# A minibinder against archaeal ribose-5-phosphate isomerase A

Target, ribose-5-phosphate isomerase A: MKTEGGTDAAKRRAGERAAEEVEGGDVVGLGTGSTTAYAIEAIGEAVANGLEVQGIPTSFQSRQLALEVGIPLTTLEAVDTVDLAIDGADQVVDDPDSSAHGALIKGGGAAHTREKLVDAAAERFVVVADPSKLADRLERSVPLEVLPDAHTVVADRIRDLGGEPTLREAANKDGPVVTDNGNLVLDCEFGPIDDPDELAAVLSSVPGVVEHGLFVDLADVTYVGTDDNVAIREY

Starting binder, 84 residues: HVPDYAERLAAFQALLDEYGAAMYRVIKEENGYTDDDPDEIMEDVSTEVYNGVMSASDEDLAELLRMQRNGIDDIAEFLRILRR

Folding the sequences together gives this model.
Amino acid sequence: MKTEGGTDAAKRRAGERAAEEVEGGDVVGLGTGSTTAYAIEAIGEAVANGLEVQGIPTSFQSRQLALEVGIPLTTLEAVDTVDLAIDGADQVVDDPDSSAHGALIKGGGAAHTREKLVDAAAERFVVVADPSKLADRLERSVPLEVLPDAHTVVADRIRDLGGEPTLREAANKDGPVVTDNGNLVLDCEFGPIDDPDELAAVLSSVPGVVEHGLFVDLADVTYVGTDDNVAIREY
Amino acid sequence: HVPDYAERLAAFQALLDEYGAAMYRVIKEENGYTDDDPDEIMEDVSTEVYNGVMSASDEDLAELLRMQRNGIDDIAEFLRILRR
């Protein structure tokens, strides 16, 4: 990852601040994305200086970076608890008067199922962001991981909910993306989401949906890095 | 013995877990990817490996699994067999 002007500095500040929460003996969920990458690098430096931790990666990117920086890895099934998870977001609701405050969308890559498993298992889930991720309402597309046989039925249900589903296509291949679980991805546009808790519950109830990119009632804090400080959002 | 869907799915997942980084490097180079979105590239890798494992003849799958058990030294050759 290259470090460039103000946006990279903001991401580094958020990531480094989140890494300060890691304590010796922790099992740490290692999230995905460029902002989280700075946290993983900071944890790796701490490990090189004697910090004893184990990491659980959420994606190919986070696994490769963790190996590169020397964080010992483990798996969800090998541990009793996940003490802390650090992860990024595509959007985070920033409205203290909203019941949706701290809800987020994740899933630019097809890793959102594994991310949610790790982030939800953590006793503390720390989000890292720059100000561009903050929004009054979630409005980015919501990815759904769907069983292959169910993708058309699920797409019809999404249309009935007022959404616009698009089957995710592989970048350089004809045909749809297949996740590391052997499933397909529907990218669903709902426009501004007034009640993400309600939408998440409905999406989770649709037969054929394995998981989706709405993370509601999961985050404990967001560290928002700016060019000169870190703002804190607690939930 | 003819591997069923569940065995092929498990083989696919094990291949990604063990050789995903090496296959990523070879496929990235072959396709000339110039952006640095590794998770988007990895979506292409998982898609290609899945399709190859699921569509492989029983003979080709047996060879791929033998190569995996013995340690894959030549990822390009492995991918060539996968793509048959």

The site consists mostly of target loops, with a helical patch at F60 and Q61. One stretch presents R168, A171, N172 and K173, then continues through V177, V178, D180 and G182. Another loop supplies G108 to A110. The binder lays its first helix across target F60 and D180, while its second helix brings acidic and hydroxyl side chains to the loops.

All structures and binding effects here are computed predictions, not measurements.

## The target's F60 patch and N172 loop

The first mutant combines F12->M and M42->W, and it ranks better than the starting design. In the binder's first helix, methionine keeps the contact that F12 makes with target D180. In the second helix, tryptophan still lies against target F60 and also reaches Q61. Binder L16, N31 and D39 gain contacts with target F60, N172 and G108, respectively, while binder Y24, Y33 and P38 lose some packing. Neither mutation can be credited separately, and both are carried forward.

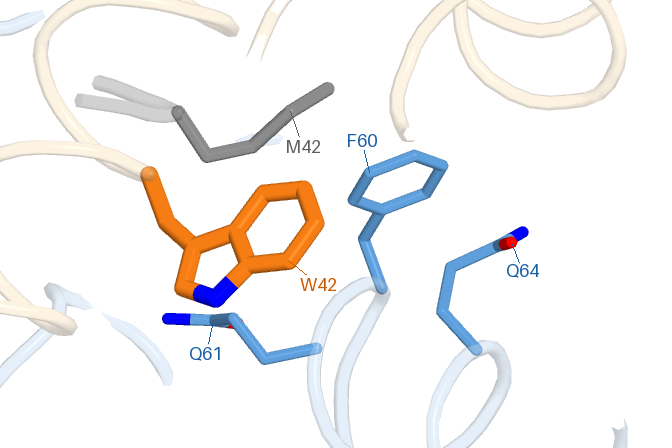
Binder M42->W beside target F60, Q61 and Q64, with the old side chain gray, the new one orange and target residues blue. Throughout, dashed lines are the polar contacts of just the one model drawn; only those that persist from model to model count as bonds in the text.

D44->A, in the second helix, ranks worse than the best design so far. The aspartate hydrogen-bonds to the backbone of target A171 and N172 and rests against N172 and K173. Alanine makes no lasting contact, and the hydrogen bond from binder Y33 to target N172 also goes. A carboxylate suits exposed backbone NH groups, so losing it probably loosens the hold on this loop. D44 stays.

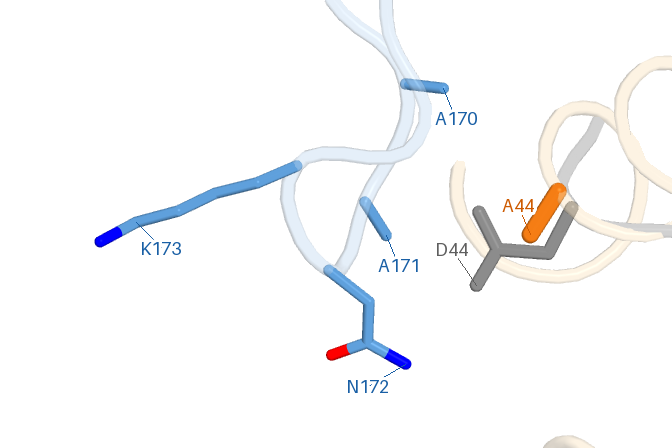
Binder D44->A beside target A170, A171, N172 and K173.

## The target's V178 to G182 segment

With Y33->A and T47->V together, the design is far less likely to bind, by the model. Binder Y33, in a loop, hydrogen-bonds to target N172, and T47, in the second helix, bonds to the backbone of target V178. Both replacements remove a hydroxyl, although valine keeps roughly the shape of threonine. The lost bonds are a plausible cause, but the mutant cannot be placed reliably on the target, so its contacts are unknown.

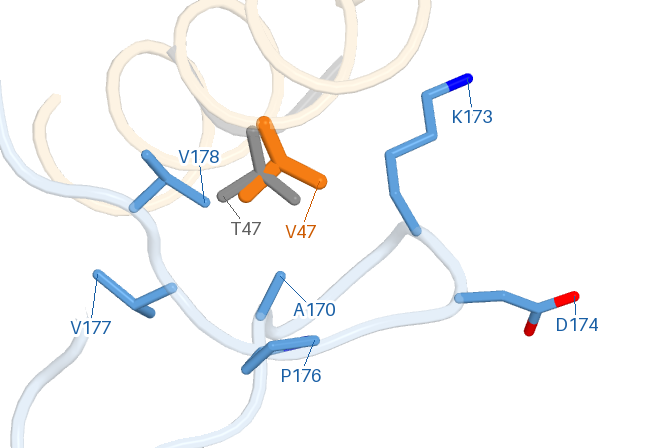
Binder T47->V with target K173, P176, V177 and V178.

Pairing Y33->M with Y50->M ranks far worse. M33 only grazes target N172, where tyrosine offers a hydrogen bond. In the second helix, M50 still meets target V178 and G182, as Y50 does. New contacts from binder Y5, L9 and T47 do not rescue the mutant. The cost may come from the missing bond, from exchanging a flat ring for a flexible chain, or from both.

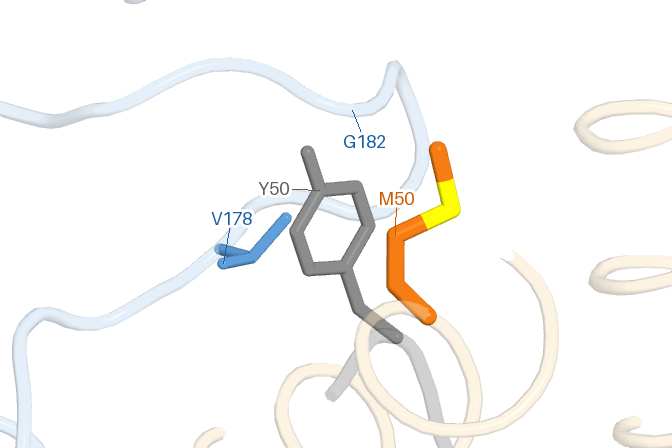
Binder Y50->M beside target V178 and G182.

The mutant carrying Y5->F and Y50->E ranks far worse. Binder Y5, early in the first helix, has only a glancing contact with target G182, whereas Y50 covers V178 and G182. Glutamate would put a charge against the nonpolar side chain of target V178, which seems the more disruptive change. No dependable arrangement of the complex emerges to check this.

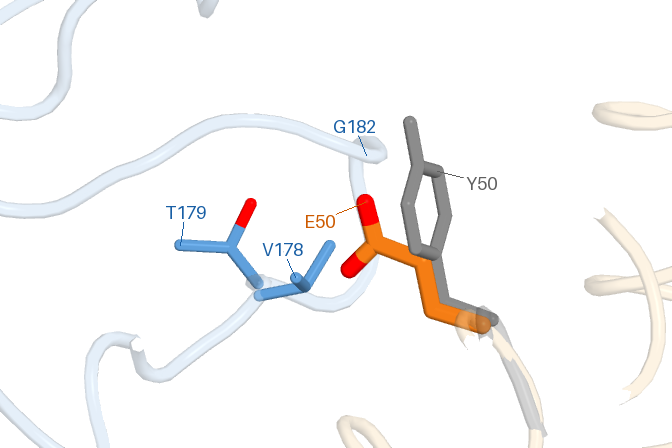
Binder Y50->E, laid onto the earlier design's pose, with target V178, T179 and G182.

## The acidic face of the binder's second helix

D44->S makes the design less likely to bind, by the model. Serine touches target N172 but reproduces neither aspartate's backbone hydrogen bonds nor its contact with K173. Binder Y33 again loses its bond to target N172. Being small and polar is apparently not enough here, perhaps because serine lacks both the reach and the charge of aspartate.

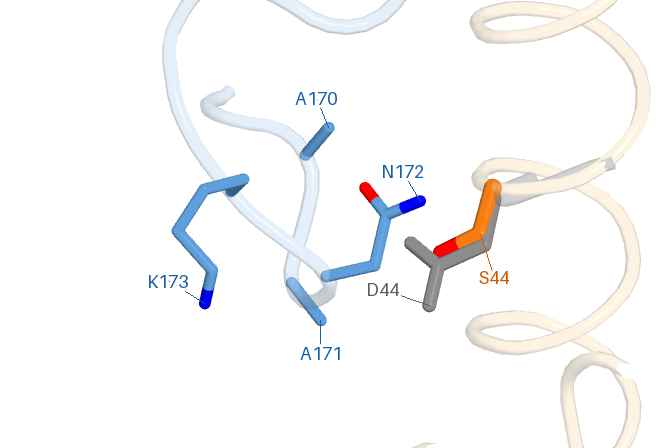
Binder D44->S beside target A170, A171, N172 and K173.

Next come E43->D and E48->R, which together rank far worse. Binder E43 forms a salt bridge with target R168, hydrogen-bonds to the backbone of G109 and A110, and lies along V177. Binder E48 pairs with target K173. Aspartate keeps the charge at 43 but is one methylene shorter, while arginine at 48 would face a like charge. Either could be damaging, though the mutant's placement is too uncertain to tell.

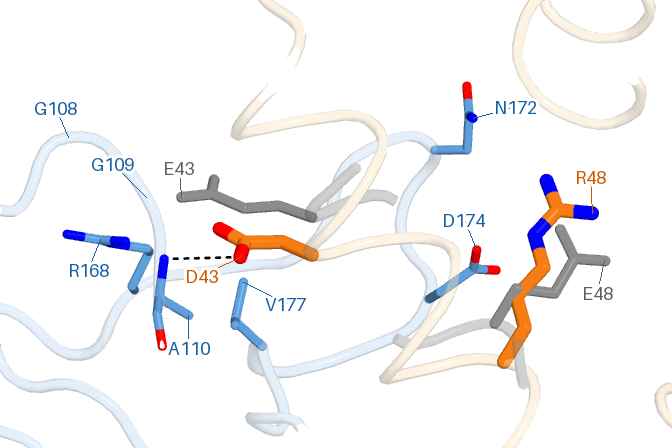
Binder E43->D and E48->R with target G109, A110, R168, N172, D174 and V177.

M12->R with E43->N also ranks far worse. Asparagine is shorter than glutamate and neutral, so it cannot keep the salt bridge to target R168. Arginine at 12 might be expected to suit target D180, which methionine contacts, but the model finds no trustworthy binding mode in which to look for that pairing. M12 and E43 remain.

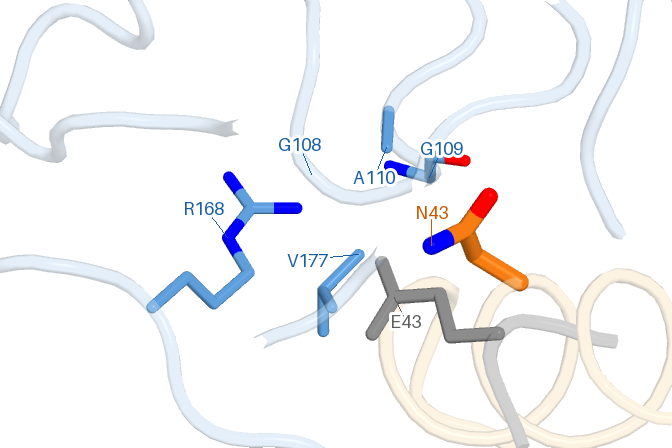
Binder E43->N with target G108, G109, A110, R168 and V177.

Combining E48->N and Y50->F leaves the design far less likely to bind, by the model. The first mutation removes the charge that pairs with target K173. The second keeps the ring that covers target V178 and G182 and deletes only its hydroxyl. Loss of the salt bridge is a reasonable explanation, but the mutant complex is poorly defined and a role for the hydroxyl cannot be excluded.

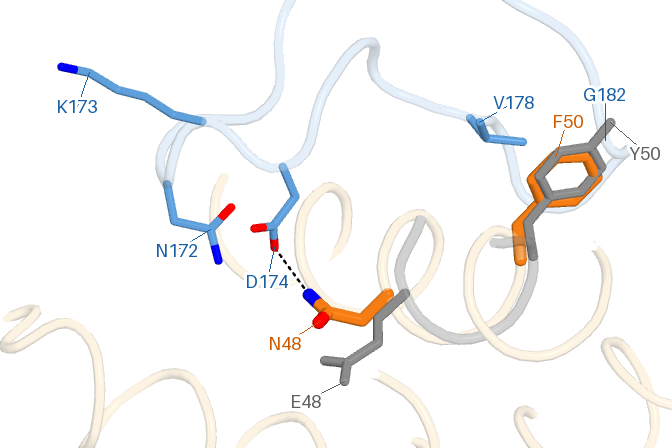
Binder Y50->F and E48->N with target N172, K173, D174, V178 and G182.

## The target's loop from A171 to N181

Q13->R together with D35->N ranks better. In the first helix, arginine keeps glutamine's hydrogen bond to the backbone of target D180 and adds one to N181, despite coming close to the positive charge of target R114. Binder position 35, in a loop, has no persistent contact before or after. Binder Y33, E43 and D44 also gain packing against target N172, A110 and A171, respectively. The added hydrogen bond may contribute, but no mutant separates the two mutations. Both join the best design so far.

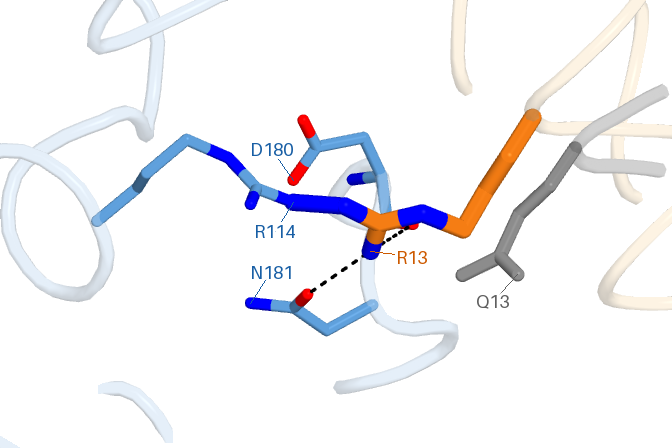
Binder Q13->R beside target R114, D180 and N181.

On this background, D44->N ranks far worse. Asparagine keeps the backbone bond to target A171 and the contact with K173, but loses the backbone bond to N172. Binder N31 also leaves target N172, and binder E43 loses its bond to target A110. The amide is about the size of the carboxylate, but it is neutral and replaces an acceptor with a donor. Taken with alanine and serine, this suggests that the loop favors the carboxylate itself.

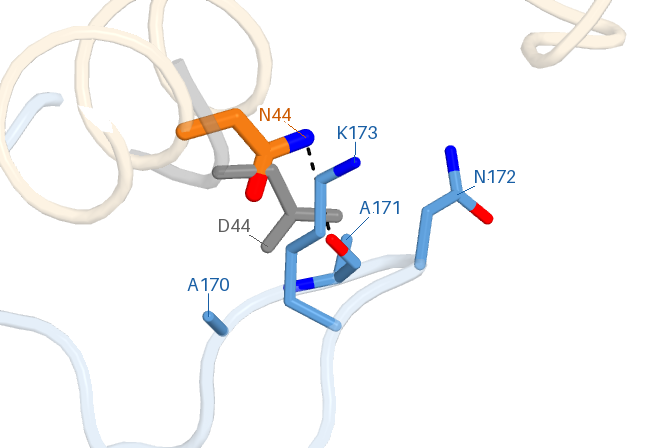
Binder D44->N beside target A170, A171, N172 and K173.

When D44->A is combined with S46->L, the mutant ranks far worse. Alanine touches target N172 without aspartate's backbone bonds. Leucine gives up serine's hydrogen bond to the backbone of target V178 and only brushes V178 and D180. Binder D17 gains a salt bridge with target R63, but binder E48 loses packing against target K173 and sits near the like charge of D174. The second helix appears to have lost polar anchors at two points along the loop.

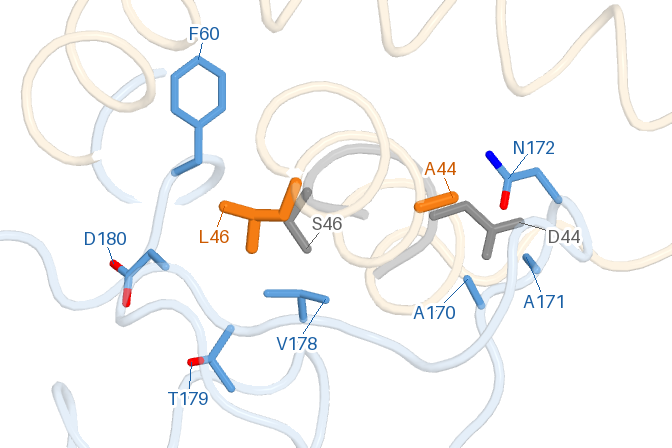
Binder D44->A and S46->L with target F60, A171, N172, V178 and D180.

## The binder's first helix

The single mutation N31->H makes binding far less likely, by the model. Binder N31 sits at the end of the first helix against target N172. A bulkier, rigid ring may fit poorly beside that loop, but the mutant has no reliable docked position, so its contacts cannot explain the size of the drop.

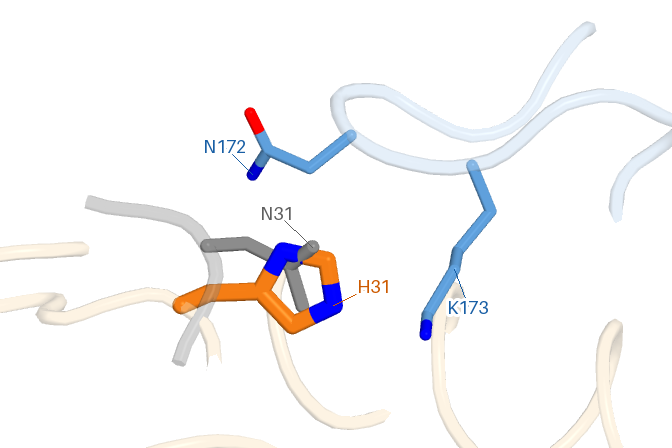
Binder N31->H beside target N172 and K173.

L16->A plus E48->M ranks far worse. Binder L16 spans target F60 and D180, and alanine is probably too short to fill that space. Methionine at 48 could still lie along target K173 but cannot form a salt bridge. The model does not settle on a complex, and the two effects cannot be separated.

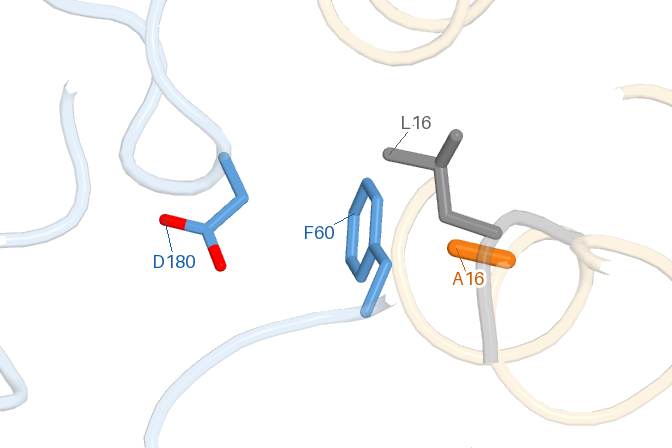
Binder L16->A beside target F60 and D180.

A mutant with E18->K and N31->L ranks far worse. Binder position 18 makes no sustained contact with either side chain, while leucine at 31 loses asparagine's contact with target N172. Binder D44 gains a hydrogen bond to target N172, but binder M12, D39 and D44 each lose some packing. Together with the histidine result, this hints that position 31 prefers a small amide, although the charge reversal at 18 may also matter.

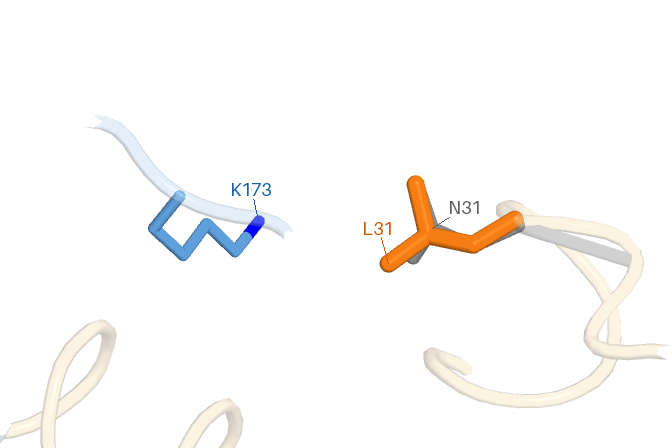
Binder N31->L near target K173, with the old binder laid onto the new pose.

Y5->I alone ranks worse. Tyrosine only skims target G182, and isoleucine makes no stable contact at all. So faint a contact does little to explain the result. The ring may help support the binder's own helices, and Y5 is kept.

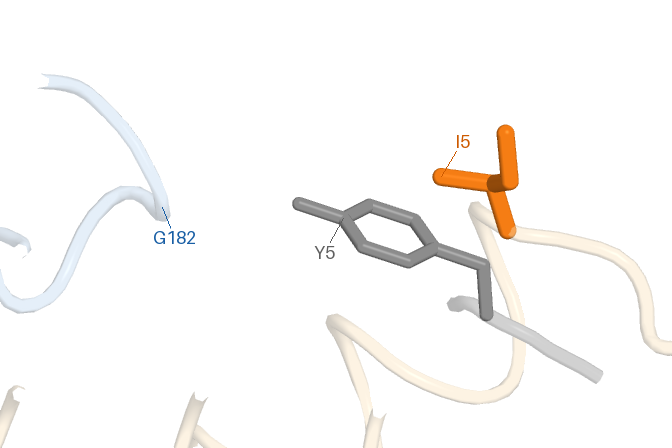
Binder Y5->I near target G182.

## Around target Q61 and G109

W42->N ranks far better than the best design so far. Tryptophan rests against target F60 and Q61, whereas asparagine hydrogen-bonds to the backbone of Q61 and touches G109. Binder Y24 regains target F60, binder A21 meets target R63, and binder M12 moves from target D180 to G182. In exchange, binder Y33 loses packing against target N172, and binder D44 loses its backbone bond to target A171.

This mutation is made alone, so the gain belongs to it. A compact amide probably satisfies the target backbone while leaving room for the first helix to settle against the F60 patch. N42 is carried forward.

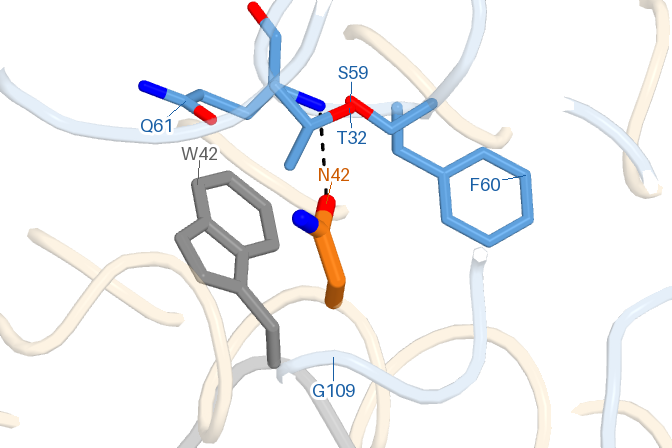
Binder W42->N with target T32, S59, F60, Q61 and G109.

With E43->I and R83->F, the design is far less likely to bind, by the model. Isoleucine fits against target G109, A110 and V177 but loses glutamate's backbone bond to G109 and its salt bridge with R168. In the binder's fourth helix, phenylalanine removes a positive charge near target K173 and makes no steady contact. The salt bridge between binder E48 and target K173 also disappears. Nonpolar packing seems a poor substitute for these polar interactions, though the mutation at 83 may share the blame. Neither is kept.

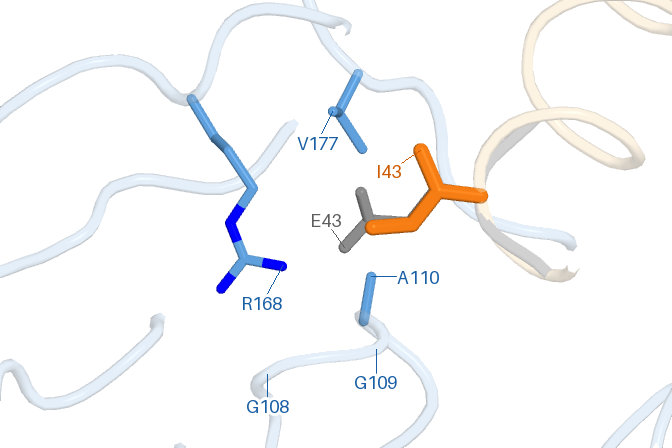
Binder E43->I with target G108, G109, A110, R168 and V177.

## The whole interface

The best design overall carries F12->M, Q13->R, D35->N and M42->N. It ranks far better than the start, and its interface is predicted with confidence.

Final binder: HVPDYAERLAAMRALLDEYGAAMYRVIKEENGYTNDDPDEINEDVSTEVYNGVMSASDEDLAELLRMQRNGIDDIAEFLRILRR

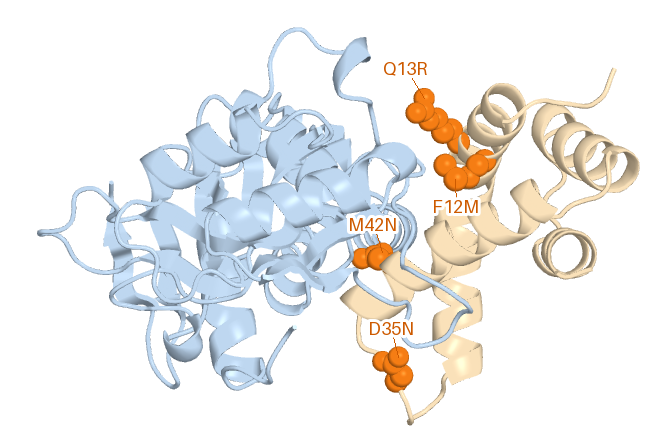
The final complex, with the target pale blue, the binder pale orange and side chains that differ from the start as orange spheres.

The predictions favor a binder whose second helix meets the target's exposed backbone with short or acidic polar side chains. Single mutations give the clearest evidence: asparagine at 42 for the backbone of target Q61, and aspartate at 44 for the N172 loop. Paired mutations suggest keeping glutamates at 43 and 48 opposite target R168 and K173, hydroxyls at 46 and 47 for the backbone of target V178, and tyrosine at 50 over target V178 and G182.

Around that core, binder L16, A21, Y24 and V45 cover the target's F60 helix. The predictions also favor keeping binder N31 and Y5, with weaker support for Y33, M12 and R13, which are only changed in pairs. They argue against neutralizing, shortening or reversing the acids at 43, 44 and 48, placing a bulky ring at 31 or in place of N42, and trading hydrogen bonds to the target backbone for nonpolar contact.